# Shaping a nanobody against a PadR family regulator

The target is a bacterial DNA-binding transcriptional regulator of the PadR family.

Target sequence: MNRSHLGEMELMVLLVVVRLGDNAYGVPISKELLILAEREVSLGSIYAALGRLESKGFVSSSLGEPTPERGGRAKQYFRVTNSGVQALKLTRVTLTRLWNDVPLLQ

Starting nanobody: DVQLQASGGGSVQAGGSLRLSCVASQNIFNGNVMGWYRQVPGSQRERVALIYRSRTIYAGSVEGRFTISRDNAKNSIYLQMNNLKPEDSAVYYCRALDDTTYWGQGTQVTVSS

Computed backbone of the complex, before any changes:
């Protein structure tokens, strides 16, 4: 049984990581959250959510090549894991069941 | 030259139109969420409209009346404001979001009854 729970921010960040593929780090995640979810989320909050996702095994991180724009510091990139994909699929099923057959929402 | 320069504000009667412009340097314009915010004295800046690639979002209070657009060749965004109401009176700021947020200087919009 998958006992892992996604908080709301973790769910949104994880979905954006999947969307971004090889380009998932704080800044592009912030841009996607702003335009797709209308949520202005600090980079601190995004990296906190990514840390929790990594601790749960739903993302893995790696250091990319340093860039001049970051003063020569490497960017930390994130990729969804197989467990992360499974967690997203189960979350969608659960939320769909909870959403269905609610008269006020029809 | 400033990094973001907003213009096009002014005074108009209710029901009128204005068009705001914001020009950005190329390195700030490319790849960023661009948009317009407004502020009434004593309040926080509120989001009016954003554009990112082909996607746009609008505050509910302006949807259907305002249109954000971009011209990549001129590194510019625009806000066409139609059917203006007195509650639209504010200082309007353009914004670019990257790893840092950039704000333009404000341009005053005043809509009289």

The site is largely helical. Target residues Leu34, Ile35 and Leu36 offer a hydrophobic surface, with charged Lys31 and Glu32 alongside and Glu38 and Glu40 in the following loop. All three of the nanobody's binding loops (CDRs) reach it, as does the framework.

Numbering runs sequentially along each chain, not by an antibody scheme, and residues belong to the nanobody unless marked as the target's. Each step mutates the template, meaning the best design so far. All structures and outcomes here are computed predictions, not laboratory measurements.

## 1. What do Ile51Val, Tyr52Phe, Arg55Leu and Leu97Tyr do together?

Result: The modelled interface improves, and this variant becomes the template.

In CDR3, Leu97 only grazes the helix, whereas Tyr97 hydrogen-bonds to target Ser30 and rests against target Ser30 and Lys31. In CDR2, Leu55 gives up a salt bridge to target Glu32 but removes a positive charge near target Arg19. Positions 51 and 52 keep their contacts, and framework Tyr37 gains a hydrogen bond to target Glu40. Better packing and less repulsion may both help, though no single mutation can be credited.

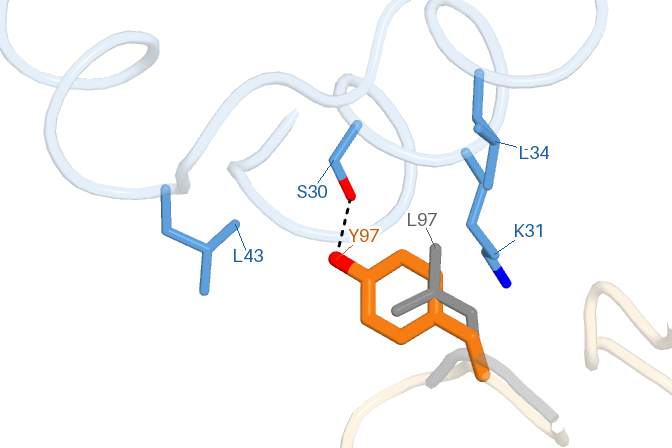
Leu97Tyr beside target Ser30, Lys31 and Leu34, with the old side chain gray, the new one orange and target residues blue. In every panel, a dashed line is a polar contact in that particular model; the text follows the consensus of the predictions, so the two can differ.

## 2. How does Ile57Phe affect the interface?

Result: It is predicted to weaken binding greatly, so the template stays.

Ile57 in CDR2 lies against target Ile35 and Glu38, while phenylalanine keeps only the glutamate contact. Some packing is gained elsewhere and some lost. A rigid aromatic ring seems a poor match for this spot.

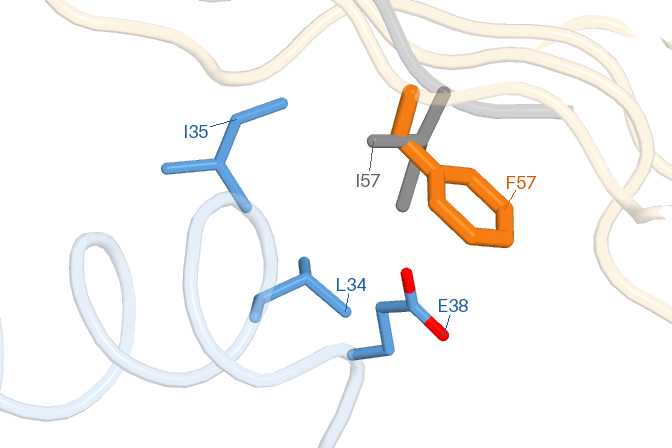
Ile57Phe with target Leu34, Ile35 and Glu38.

## 3. What comes of Leu50Ile, Phe52Lys, Tyr97Phe and Asp99Thr?

Result: The modelled interface deteriorates sharply, and the mutations are dropped.

The variant has no reliable bound position, so only the old contacts offer clues. Phe97 lacks the hydroxyl that can bond to target Ser30, and Lys52 puts a positive charge where a ring lay against target Lys31 and Ile35. Either could hurt.

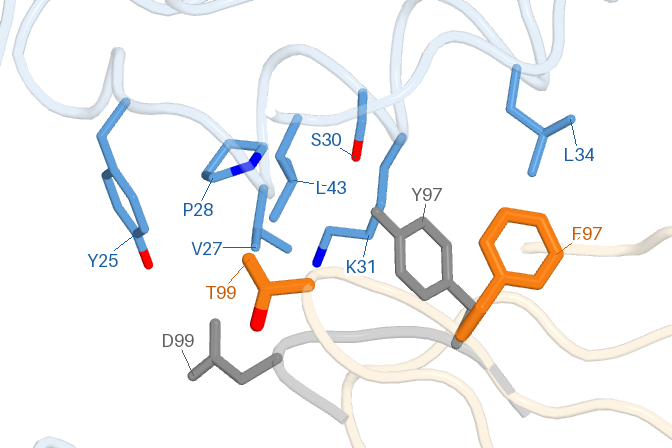
Tyr97Phe and Asp99Thr, overlaid on the template's pose, near target Tyr25, Val27, Ser30 and Lys31.

## 4. What about Gly31Ser, Arg53Ile, Ile57Tyr and Asp98Pro?

Result: Predicted binding is much weaker, and the template stands.

In the template, Arg53 pairs with target Glu32 and Asp98 with target Lys31. Neither replacement can form a salt bridge, and position 57 again receives a ring. These are plausible causes, but the variant cannot be placed with confidence.

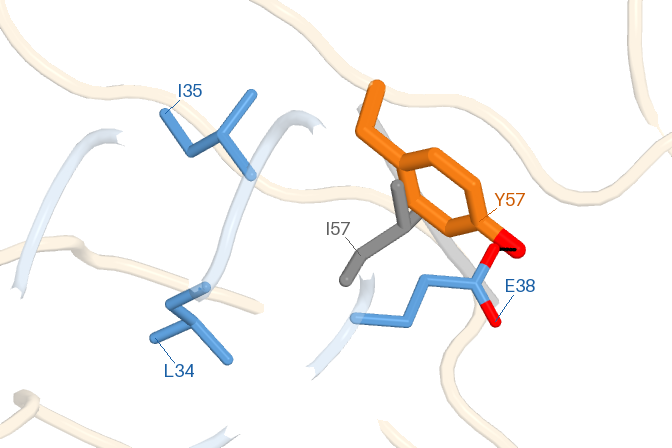
Ile57Tyr next to target Leu34, Ile35 and Glu38.

## 5. What does Ile57Thr change?

Result: This mutation is predicted to strengthen binding, and it is carried forward.

Threonine is branched like isoleucine and preserves the packing against target Ile35 and Glu38, while adding a hydrogen bond to that glutamate. This apparently outweighs the loss of a bond from Arg47 to the same residue's backbone.

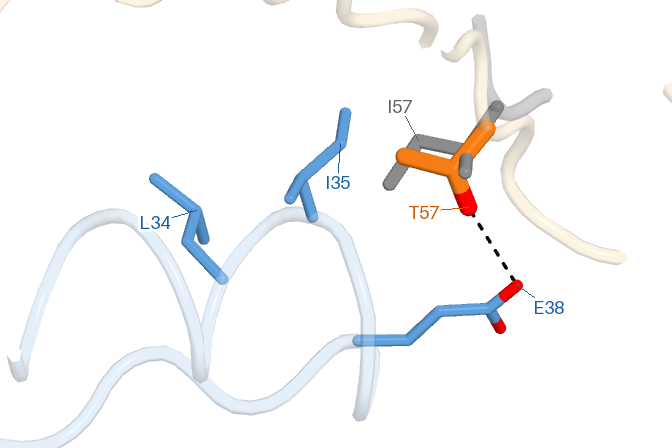
Ile57Thr with target Leu34, Ile35 and Glu38.

## 6. How do Leu50Phe, Leu55Gly, Arg95Ser and Tyr97Pro fare?

Result: The modelled interface deteriorates severely, and none is kept.

No dependable pose emerges. The set removes Arg95's charge opposite target Glu40, Leu55's side chain on target Ile35 and Leu36, and Tyr97's ring along the helix. The damage may well be shared.

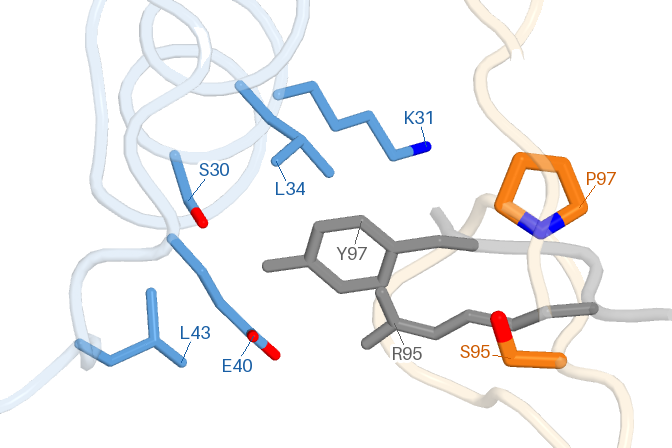
Tyr97Pro and Arg95Ser near target Ser30, Lys31, Leu34 and Glu40.

## 7. What happens with Leu50Ile and Thr57Tyr?

Result: The pair is predicted to weaken binding greatly and is discarded.

Leu50 normally touches target Leu34, and Thr57 bonds to target Glu38. The new contacts are too uncertain to read. A ring at 57 recalls step 2, although the altered branching at 50 could also matter.

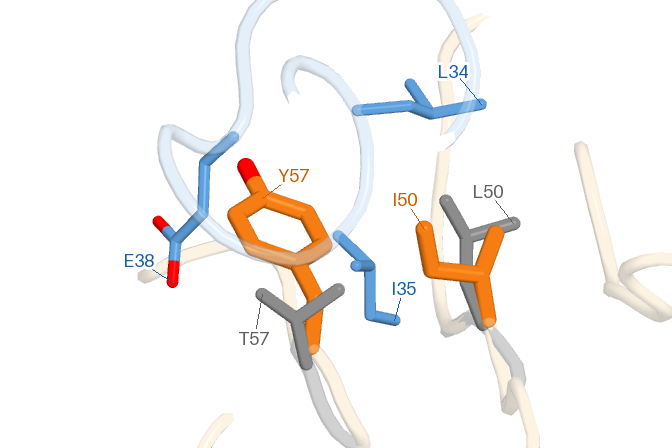
Thr57Tyr and Leu50Ile, overlaid on the template's pose, with target Leu34, Ile35 and Glu38.

## 8. Where do Arg53Tyr and Leu55Ile lead?

Result: Predicted binding weakens steeply, leaving the template unchanged.

Ile55 covers target Ile35 and Leu36 as leucine does. Tyr53, however, loses the salt bridge to target Glu32 and finds no lasting contact, making it the likelier cause. Thr57's hydrogen bond also disappears.

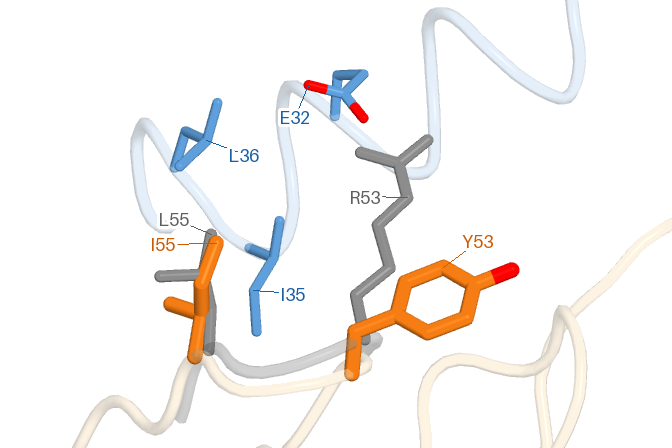
Leu55Ile and Arg53Tyr beside target Glu32, Ile35 and Leu36.

## 9. What is the effect of Arg95Val?

Result: The modelled interface deteriorates greatly, so Arg95 stays.

Arginine reaches from CDR3 to form a salt bridge with target Glu40. Short, neutral valine makes no stable contact. With no other mutation involved, this is good evidence that the charge pair matters.

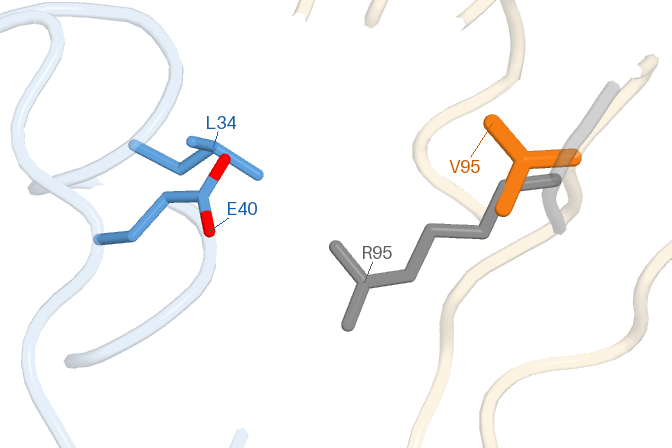
Arg95Val with target Leu34 and Glu40.

## 10. What follows from Gly31Pro, Leu50Ala, Phe52Leu and Asp98Glu?

Result: Predicted binding is about the same, and the template is retained.

Pro31 keeps the backbone hydrogen bond to target Lys31, and Glu98 keeps the salt bridge to it. Leu52 covers the ring's former partners plus target Glu32, while Ala50 touches target Ile35 instead of Leu34. Arg47 gains hydrogen bonds to the target backbone as Tyr37 and Thr57 lose their own bonds, so the changes appear to cancel.

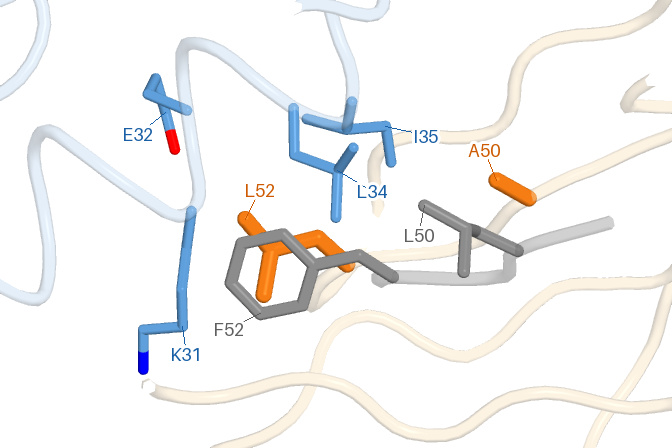
Phe52Leu and Leu50Ala against target Lys31, Glu32, Leu34 and Ile35.

## 11. How does the design respond to Val51Trp and Leu55Thr?

Result: They are predicted to weaken binding and are set aside.

Position 51 only brushes target Ile35 with either side chain. The smaller, more polar Thr55 holds target Ile35 but loses target Leu36. Thr57's hydrogen bond and Asp98's salt bridge also go, which may explain the decline, though either mutation could be responsible.

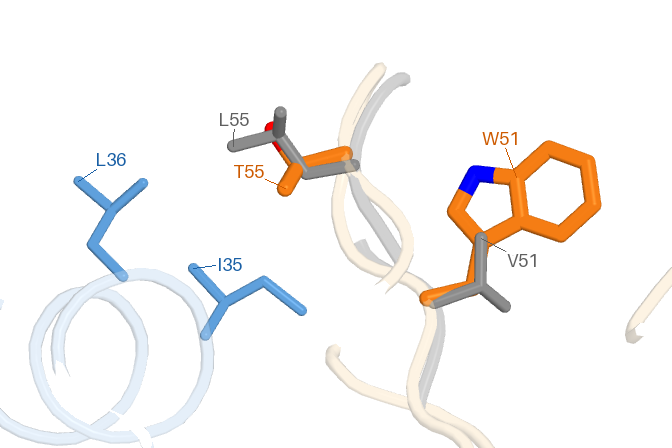
Leu55Thr and Val51Trp near target Ile35 and Leu36.

## 12. What do Gly31Lys and Leu50Tyr bring?

Result: The modelled interface deteriorates markedly, and the template holds.

Without a trustworthy pose, the reasons are tentative. The new CDR1 lysine might be repelled by target Lys31, and tyrosine might be too bulky for leucine's place against target Leu34.

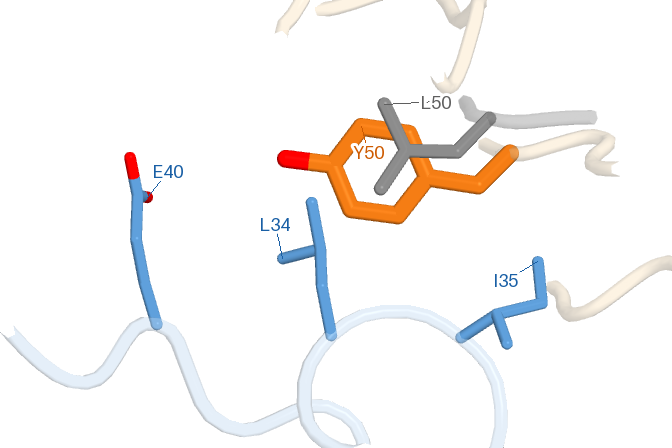
Leu50Tyr with target Leu34, Ile35 and Glu40.

## 13. What does Leu50Pro do?

Result: This one mutation is predicted to weaken binding greatly and is not kept.

Leucine's contact with target Leu34 gives way to a complex with no clear arrangement. Proline restricts the backbone and lacks an amide hydrogen, so it may distort the strand leading into CDR2. Size alone seems an unlikely cause, since alanine is tolerated in step 10.

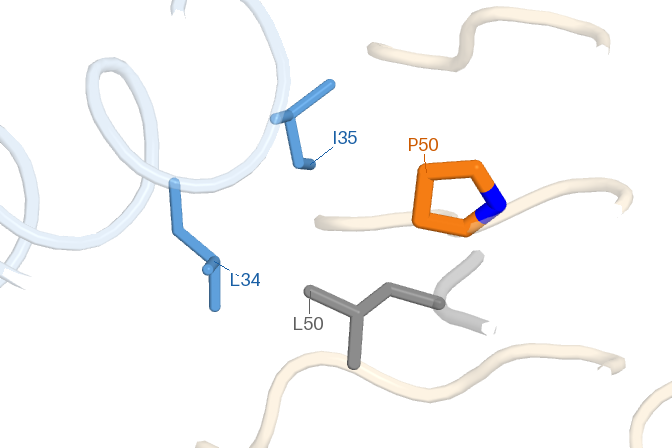
Leu50Pro beside target Leu34 and Ile35.

## 14. How do Thr57Arg and Asp99Glu play out?

Result: The modelled interface improves, and both mutations enter the template.

Arg57 retains threonine's packing, forms a salt bridge with target Glu38 and hydrogen-bonds to the backbone of target Ile35. In the outgoing template, Asp99 pairs with target Lys75 but sits near the like-charged target Glu69. Glu99 leaves both, keeps a hydrogen bond to target Tyr25 and settles against target Tyr25 and Val27. Either mutation, or both, could supply the gain.

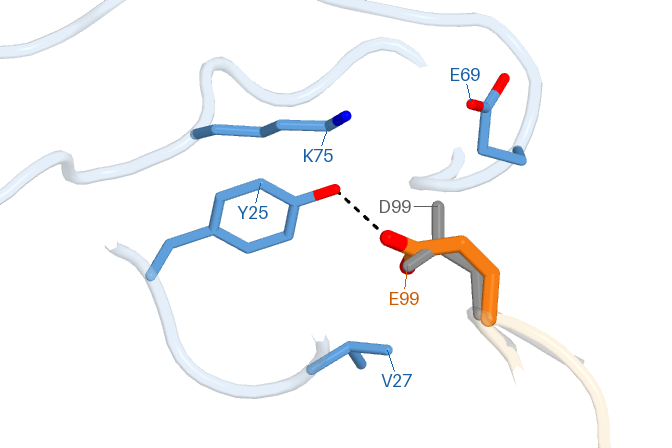
Asp99Glu among target Tyr25, Val27, Glu69 and Lys75.

## 15. What happens with Leu55Arg and Thr100Ile?

Result: Predicted binding weakens, so neither is adopted.

Arg55 regains its salt bridge to target Glu32 and touches target Leu36, but again approaches target Arg19, where repulsion may offset those gains. Glu99 loses its hydrogen bond to target Tyr25. Position 100 has no consistent contact before or after.

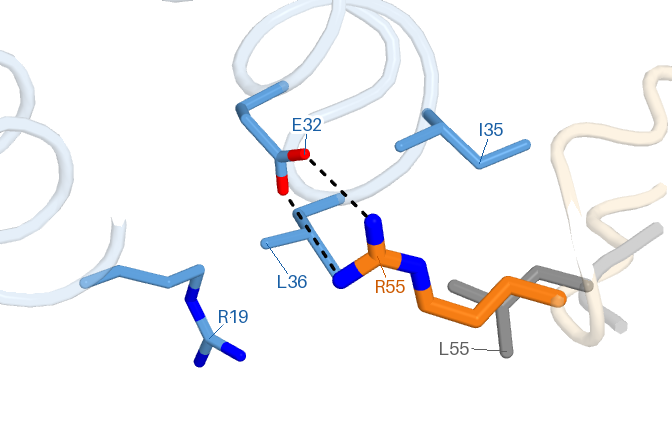
Leu55Arg with target Arg19, Glu32, Ile35 and Leu36.

## 16. What about Gly31Ile, Leu50Tyr, Leu55Asn and Arg95Ile?

Result: The modelled interface deteriorates heavily, and the template remains.

The variant finds no convincing placement. Losing Arg95's bridge to target Glu40 could be enough, judging by step 9, and two leucines that meet target Ile35 are replaced as well.

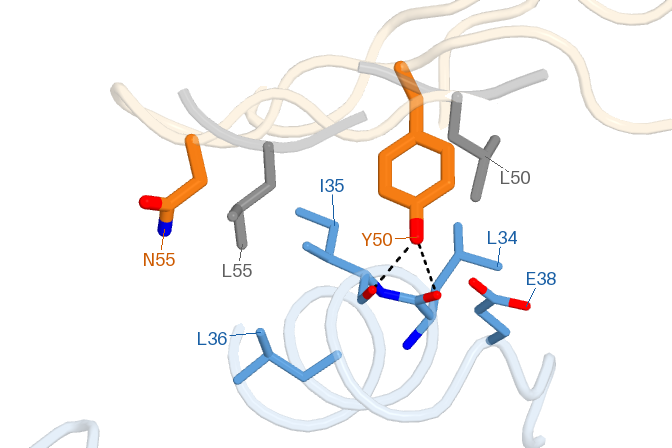
Leu50Tyr and Leu55Asn near target Leu34, Ile35, Leu36 and Glu38.

## 17. What does Leu55Arg do alone?

Result: It is predicted to weaken binding greatly, and Leu55 stays.

Arginine again pairs with target Glu32 while lying near target Arg19. Tyr97 and Glu99 lose their hydrogen bonds, although Asn32 gains one. An added salt bridge evidently need not pay off beside a like charge. The contacts do not clearly explain why the loss is milder with Thr100Ile.

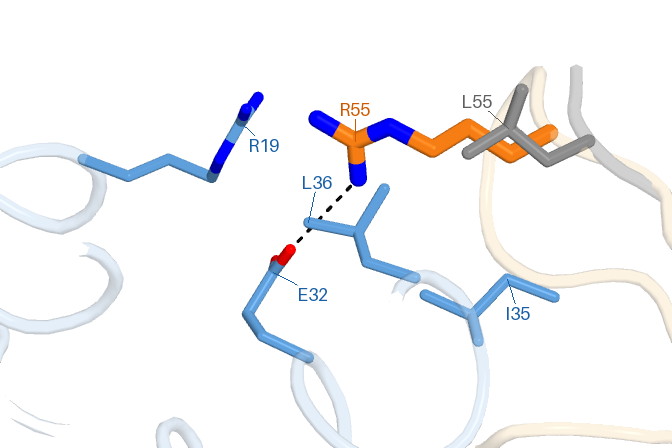
Leu55Arg beside target Arg19, Glu32, Ile35 and Leu36.

## 18. What does Leu55Ile do alone?

Result: The modelled interface is essentially unchanged, and the template is kept.

Both side chains rest on target Ile35, suggesting that either hydrophobic shape serves. This also points toward Arg53Tyr as the problem in step 8, although that step uses an earlier template.

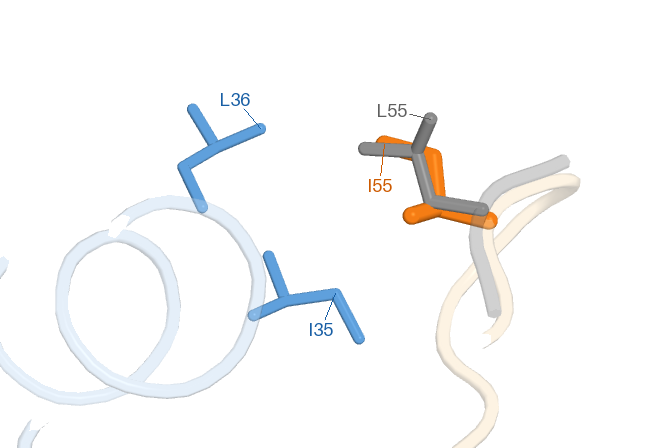
Leu55Ile with target Ile35 and Leu36.

## The final design

The best design comes from step 14 and carries Ile51Val, Tyr52Phe, Arg55Leu, Ile57Arg, Leu97Tyr and Asp99Glu. Its interface is confidently modelled, and it is predicted to bind far better than the starting nanobody.

Final sequence: DVQLQASGGGSVQAGGSLRLSCVASQNIFNGNVMGWYRQVPGSQRERVALVFRSLTRYAGSVEGRFTISRDNAKNSIYLQMNNLKPEDSAVYYCRAYDETTYWGQGTQVTVSS

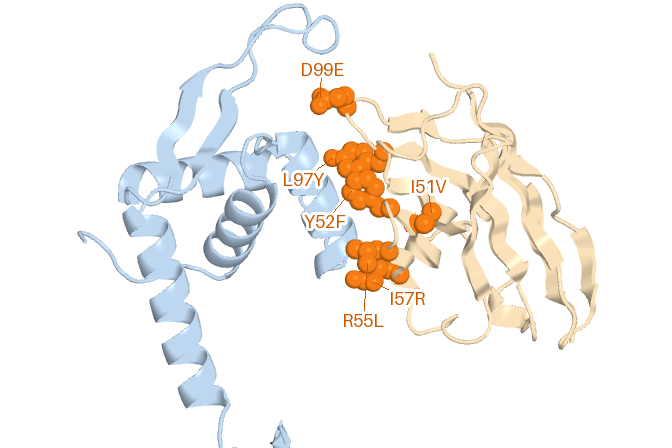
The final complex, with the target pale blue, the nanobody pale orange and side chains that differ from the start as orange spheres.

## What this target wants from a binder

The predictions favor a hydrophobic center bordered by matching charges. Val33, Leu50, Phe52 and leucine or isoleucine at 55 cover the helix around target Leu34 and Ile35. Arginines meet the acidic residues: Arg53 pairs with target Glu32, Arg57 with target Glu38, and Arg47 and Arg95 with target Glu40. Of these, Arg95 has the most direct support. At 57, a hydrogen-bonding threonine also does better than isoleucine.

In CDR3, the favored design sets an acidic residue at 98 against target Lys31, Tyr97 against target Ser30 and Glu99 against target Tyr25, though the last two are introduced only alongside other mutations.

The predictions disfavor removing the charge at 95 and probably at 53, an aromatic ring at 57, arginine at 55 and proline at 50. Isoleucine and aromatic residues at 50 also deserve caution, but that evidence comes only from combinations.